Engineer: The target is a cyanobacterial protein with a HicB-like antitoxin domain: MKLHYTIVMQWSNEDRCYLVHLPDFPTQQFHTHGDTYEEALNNAQEVLELLLQEYQEEGKPLPQPKPLEHPLKLA

The starting binder is a nanobody: EVQLVESGGGVVQPGRSLRLSCAASGFPIRRNYMSWVRQAPGKGLEWIGDIGLLGDTDYNPSLKSLVTISRDDSTNTLYLQMNSLRAEDTAIYYCAKISLIDPSILTLWGKGTLVTVSS

Predicted starting complex, target first:
Amino acid sequence: MKLHYTIVMQWSNEDRCYLVHLPDFPTQQFHTHGDTYEEALNNAQEVLELLLQEYQEEGKPLPQPKPLEHPLKLA
Amino acid sequence: EVQLVESGGGVVQPGRSLRLSCAASGFPIRRNYMSWVRQAPGKGLEWIGDIGLLGDTDYNPSLKSLVTISRDDSTNTLYLQMNSLRAEDTAIYYCAKISLIDPSILTLWGKGTLVTVSS
């Protein structure tokens, strides 16, 4: 069963890569990174699997995804 | 199987250097914050340092000039370089995985490798 978690990729000038944030999960400044959009997305999916495994091993309930209530607006 | 295995410990003379290894299996170290800690005989656990996702390190200030943490993502191995060893560095050295859920918690530990600094 697959839940629909948000993945945010944001370029970092300091680190010269895309930082990946998983806002449905607590705590870390960023959860992974990648040099390209494709690499960052693949790494994000890997980390999501690792997170889900850790929640299961600790017997903790999974965070519920919090999708956007409405589409983002452009000016 | 998810595990961490430390190696490289042994008896070493004061003033010498030593590099410890921590082989990880069942998970990629590049996706986790990793830590080295040690426990001297009869003492509590002492944090040595952490390595982050981008390879950035943070060290116990009292040990910072003596230790270096590194990793090799291609072999899934974490390293601890220790220099100018002293008798008080005698301890069991552990590598550990920091929780992805709660970064104040170490979720997986190795069995440790004993370092004895003795003349």

Where do they meet?

Analyst: Every structure and binding outcome here is predicted rather than measured. Numbering is sequential, not by an antibody scheme. The binder's CDR1 and CDR3 loops meet a helical stretch of the target, where hydrophobic V47, L50 and L51 lie between acidic E46 and E54. CDR2 covers target F30, H31 and H33, along with D15.

Engineer: The first round is N32Y, at a CDR1 asparagine with no stable target contact. Does it reduce binding?

Analyst: No, predicted binding increases, making this the running best. The tyrosine rests against target L50, and burying that leucine probably helps. Binder L100 gains a backbone hydrogen bond to target T27, while binder P28 leaves L50 and binder K97 loses its salt bridge to target E54.

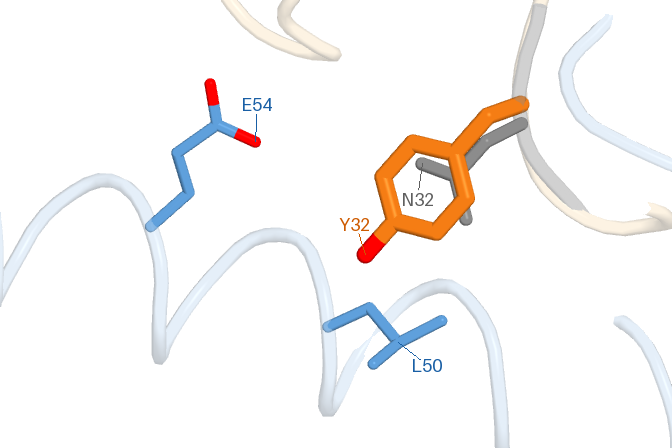
N32Y beside target L50 and E54, with the old side chain gray, the new one orange and target residues blue. Only one of the repeated predictions is pictured each time, with dashes for its possible hydrogen bonds; only those that persist from model to model count as bonds in the text.

Engineer: In CDR2, L54 lies against target D15, F30 and H33. Tell me whether L54H gains or loses affinity.

Analyst: It loses a great deal of predicted affinity. No reliable binding arrangement emerges, but a polar ring may suit this partly aromatic patch less than leucine does.

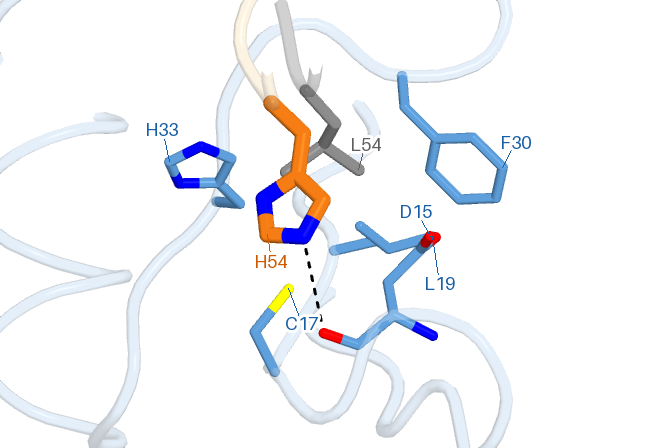
L54H near target D15, F30 and H33.

Engineer: In CDR3, L100 touches target L50 and L51, and its backbone hydrogen-bonds to target T27 and E54. In which direction does L100I push binding?

Analyst: Nowhere; predicted binding stays about level, so leucine remains. Isoleucine keeps those contacts, plausibly because it is equally large and hydrophobic.

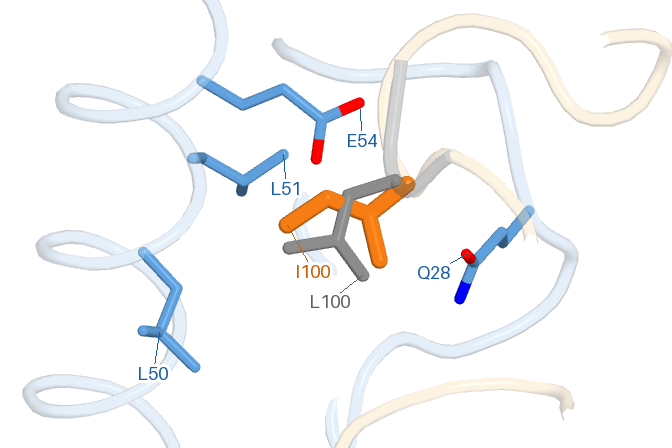
L100I near target L50, L51 and E54.

Engineer: L100H+I101N changes that leucine and its neighbor, which contacts target E54, Y55, E58 and K60. Would dropping it from the panel mean missing a better binder?

Analyst: No, drop it; predicted binding declines steeply, with no dependable model of the complex. Losing two hydrophobic side chains is the likely cause, though their effects can't be separated.

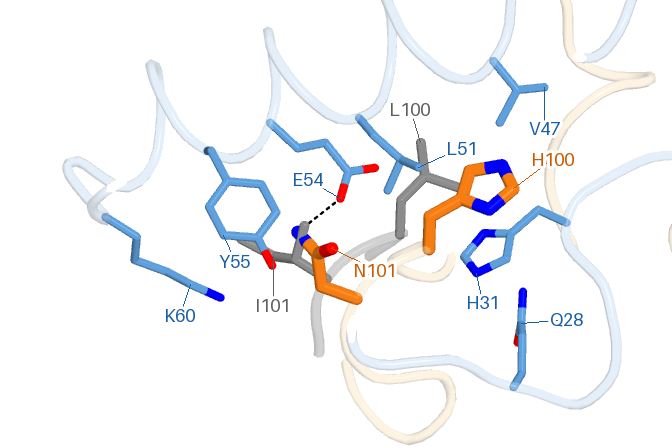
L100H+I101N near target L51, E54, Y55 and K60.

Engineer: Back at the binder leucine touching target D15, F30 and H33, what does L54I do to affinity?

Analyst: Lowers it, in the prediction. Isoleucine reaches the same residues, so the contacts don't explain the loss. Branching closer to the backbone may fit less well.

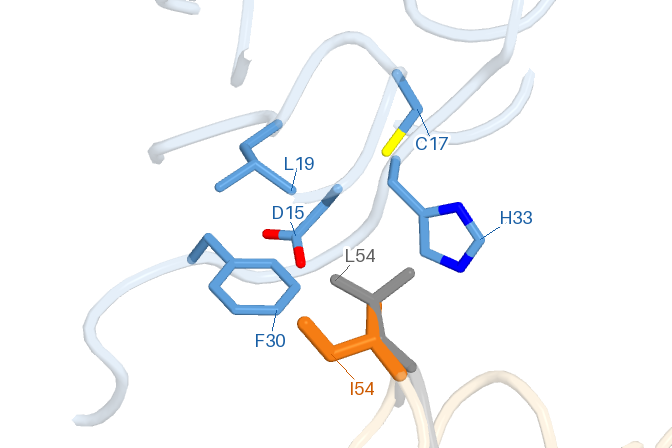
L54I near target D15, F30 and H33.

Engineer: Binder Y32 rests on target L50. Does Y32I reduce binding?

Analyst: Yes, it reduces modelled binding. Isoleucine only grazes L50, although binder P28 and K97 recover their starting contacts. The aromatic ring's reach seems to matter more than hydrophobicity alone.

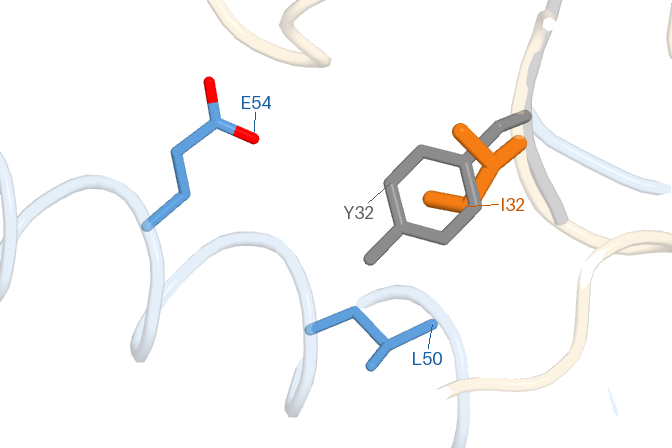
Y32I near target L50 and E54.

Engineer: P103 in CDR3 just brushes target T27. Tell me whether P103T gains or loses affinity.

Analyst: Neither; predicted affinity is essentially unchanged, and proline stays. Threonine only skims target T27 and Q28, suggesting a peripheral position.

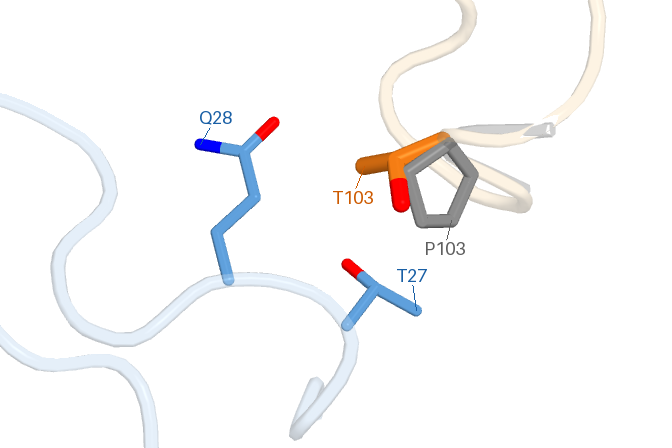
P103T near target T27 and Q28.

Engineer: L100V replaces the binder leucine lying against target L50 and L51. Which way does it push binding?

Analyst: Sharply downward, by prediction, with no trustworthy pose. Since isoleucine is tolerated, valine is probably too short to fill the space against the helix.

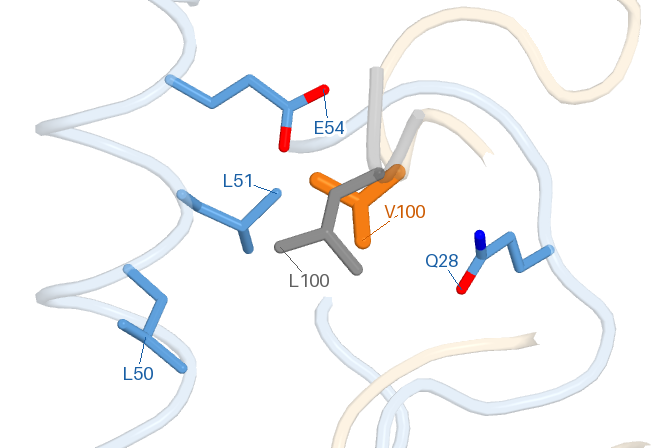
L100V near target L50, L51 and E54.

Engineer: R31 in CDR1 forms a salt bridge with target E46, hydrogen-bonds to T32 and N43, and lies along V47 and L50. If I drop R31Q, do I miss a better binder?

Analyst: Yes, keep it; it is predicted to bind better and becomes the running best. Glutamine hydrogen-bonds to target T32, N43 and E46 while still touching V47 and L50, so the charge appears dispensable. Binder P28 also settles against target E46 and L50, and binder L53 adds a backbone hydrogen bond to target H33.

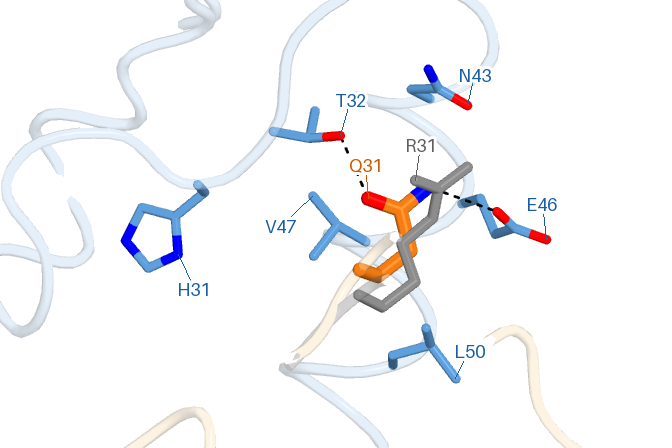
R31Q near target T32, N43, E46, V47 and L50.

Engineer: Q31F+Y33T replaces that glutamine and a CDR1 tyrosine that now only grazes target Q28. What does it do to affinity?

Analyst: Raises the predicted affinity, and both mutations join the running best. Phenylalanine spreads across target T32, N43, E46, V47 and L50, threonine makes no lasting contact, and binder P28 lets go of the helix. Surface buried by the ring may outweigh the lost hydrogen bonds, but neither mutation can be credited alone.

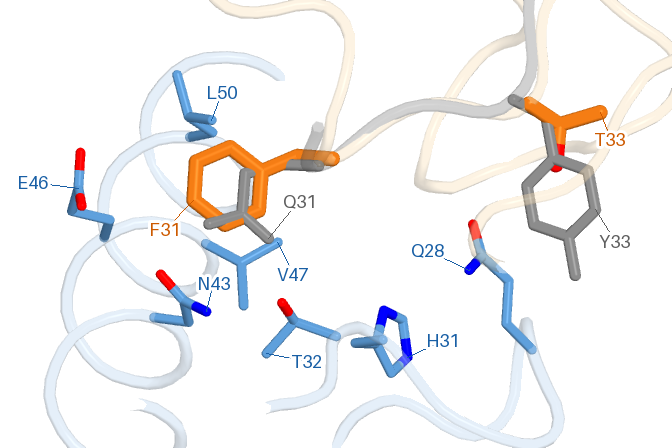
Q31F+Y33T near target Q28, N43, E46, V47 and L50.

Engineer: S99 in CDR3 hydrogen-bonds to target E54. Does S99I reduce binding?

Analyst: Yes, computed binding falls heavily. Isoleucine has no hydroxyl and hardly meets E54, and binder L100 loses its backbone bond to target T27. New E54 contacts from binder L100 and I101 apparently cannot compensate.

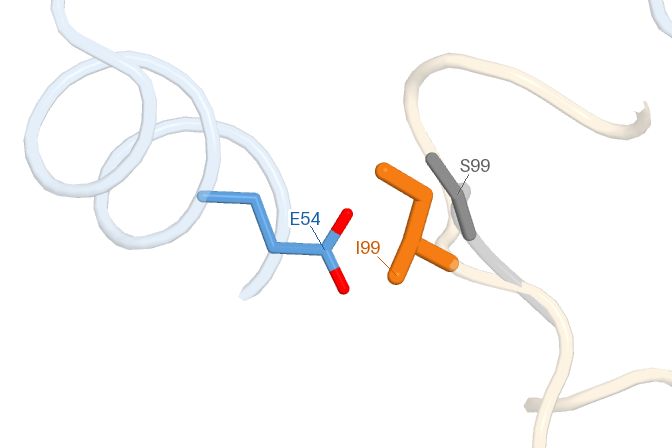
S99I near target E54.

Engineer: Binder T33 has no consistent partner on the target. Tell me whether T33A gains or loses affinity.

Analyst: Neither; expected affinity holds, and threonine stays. Alanine makes no stable contact either, so this side chain probably contributes little.

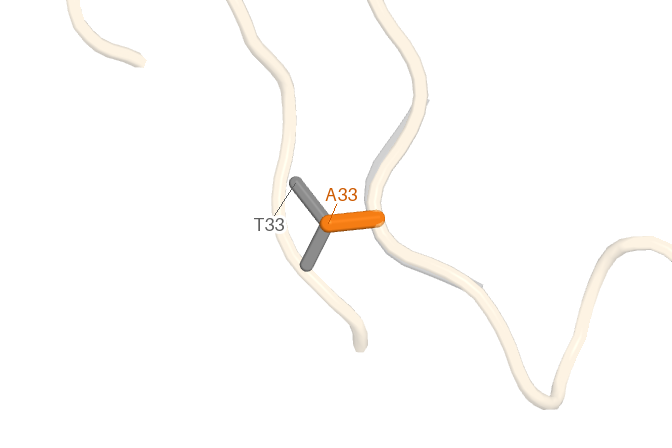
T33A, with no target residue close enough to draw.

Engineer: S99T+L100T alters the serine bonded to target E54 and the leucine against target L50 and L51. In which direction does it push binding?

Analyst: Far downward, in the prediction. Binder T99 scarcely touches E54, and T100 retains only the backbone bond to target T27, though binder Y32 gains a hydrogen bond to E54. CDR3 seems to lose much of its grip on the helix, and either mutation could be responsible.

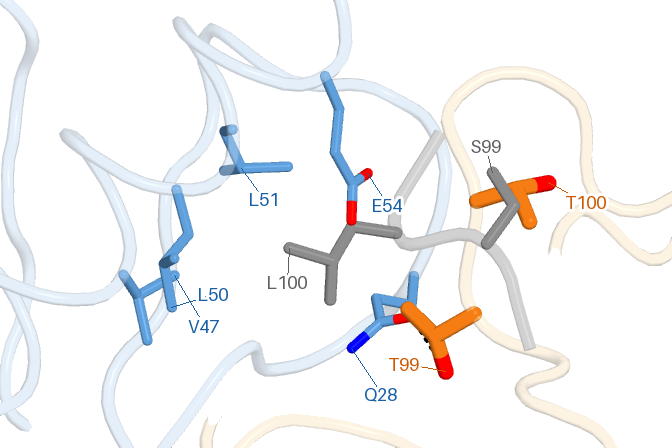
S99T+L100T near target L50, L51 and E54.

Engineer: Binder L53 sits against target F30 and H31, and binder I101 against target E54, Y55, E58 and K60. Would dropping L53S+I101Q mean missing a better binder?

Analyst: No, drop it; modelled binding is much weaker. Serine merely brushes target F30 and H33. Glutamine keeps touching target Y55 and hydrogen-bonds to E58, K60 and, through its backbone, E54. These bonds apparently don't repay the lost hydrophobic packing, though neither mutation is isolated.

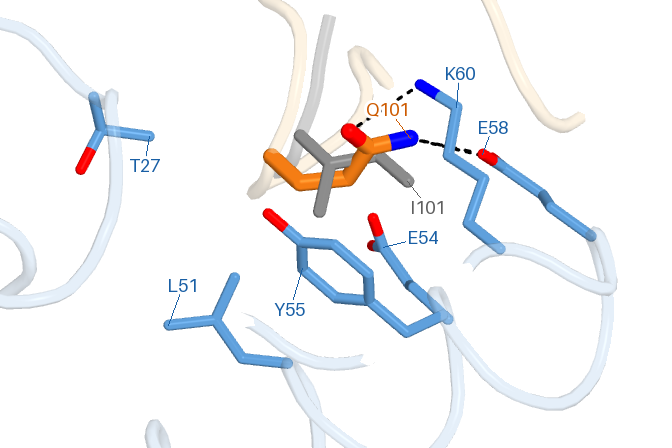
I101Q near target E54, Y55, E58 and K60.

Engineer: Binder L54 still meets target D15, F30 and H33. What does L54N do to affinity?

Analyst: Lowers it greatly, by prediction. Asparagine hydrogen-bonds to D15 and keeps F30 but loses H33. Alongside histidine and isoleucine, this suggests the patch favors both leucine's shape and its nonpolar surface.

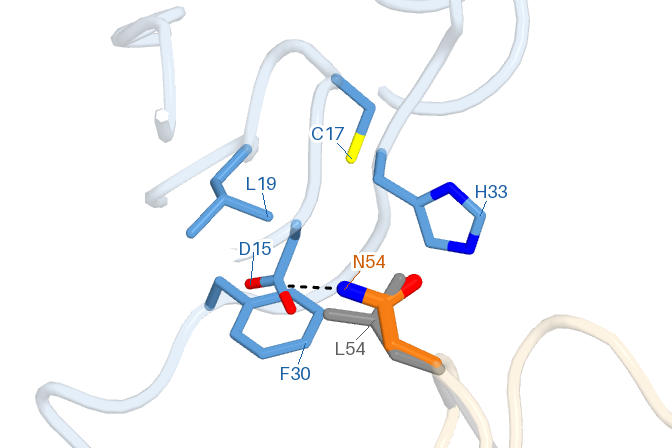
L54N near target D15, F30 and H33.

Engineer: F31K+L54G changes that same leucine and the binder ring covering target T32, N43, E46, V47 and L50. Does it reduce binding?

Analyst: Yes, predicted binding drops severely, leaving no reliable complex to inspect. Stripping hydrophobic packing from two loops at once probably explains it, in unknown shares.

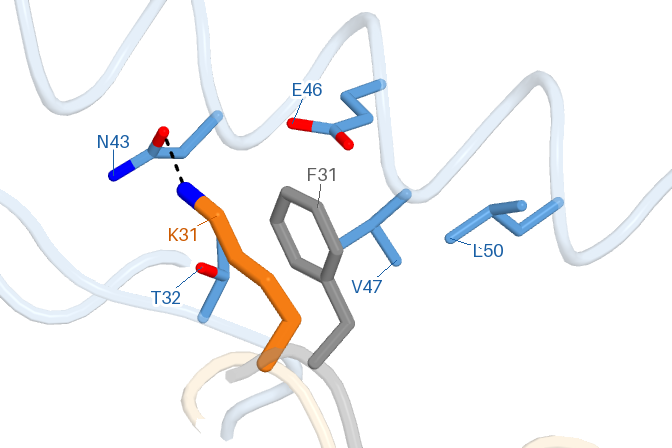
F31K near target T32, N43, E46, V47 and L50.

Engineer: Returning to the binder leucine on target L50 and L51, tell me whether L100Q gains or loses affinity.

Analyst: It loses much of its computed affinity. Glutamine keeps target L51 and the backbone bond to E54 but gives up L50 and the bond to T27. A polar amide is likely a poor partner for those leucines.

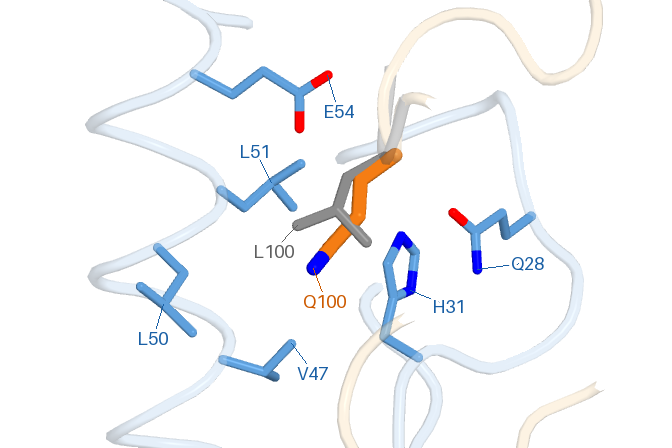
L100Q near target L50, L51 and E54.

Engineer: S99H replaces the serine that hydrogen-bonds to target E54. Which way does it push binding?

Analyst: Downward, in the model. Histidine leans on target E54 and E58 and hydrogen-bonds to E58 instead. That substitute bond may explain why it costs less than isoleucine does.

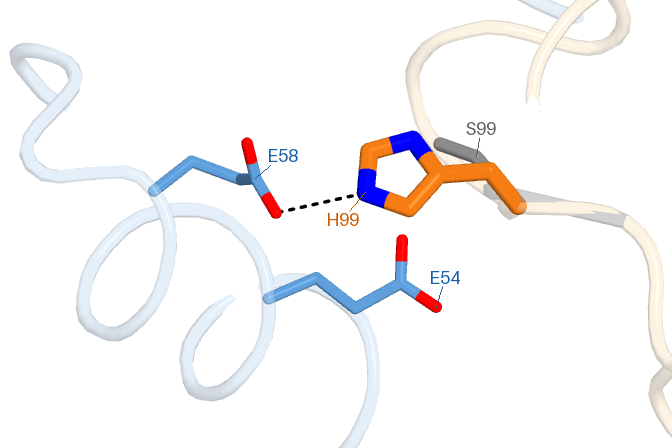
S99H near target E54 and E58.

Engineer: Which design is best overall?

Analyst: The one carrying R31F+N32Y+Y33T relative to the start. It is predicted to bind far better, with a confidently modelled interface: EVQLVESGGGVVQPGRSLRLSCAASGFPIRFYTMSWVRQAPGKGLEWIGDIGLLGDTDYNPSLKSLVTISRDDSTNTLYLQMNSLRAEDTAIYYCAKISLIDPSILTLWGKGTLVTVSS

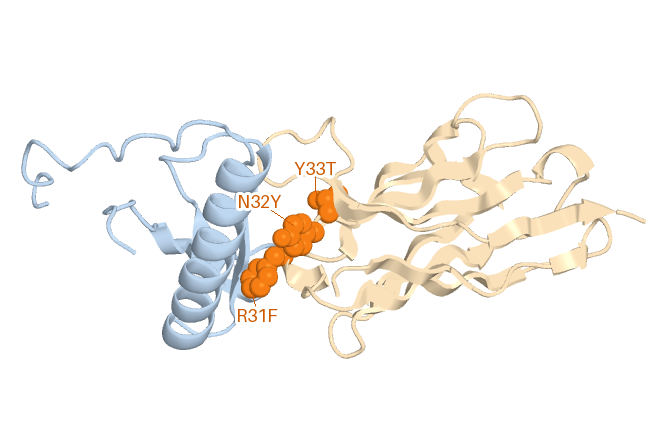
The final complex, with the target pale blue, the binder pale orange and side chains that differ from the start as orange spheres.

Engineer: What does this target want from a binder?

Analyst: In CDR1, the predictions favor aromatic rings against the target helix: tyrosine at 32 and, with the caveat that it arrives alongside Y33T, phenylalanine at 31. Binder R30 retains a salt bridge to target E46, though its value is untested. In CDR2 they favor leucine at 54, and probably 53, around target F30. In CDR3 they favor serine at 99 to bond with target E54, leucine or isoleucine at 100 against target L50 and L51, and probably a hydrophobic residue at 101. The evidence for 53 and 101 comes only from paired mutations.

Binder positions 33 and 103 tolerate the small replacements tried. The predictions argue against bulk at 99, a shorter side chain at 100, isoleucine at 32 or 54, and polar residues at 54 or 100, even where one adds a hydrogen bond.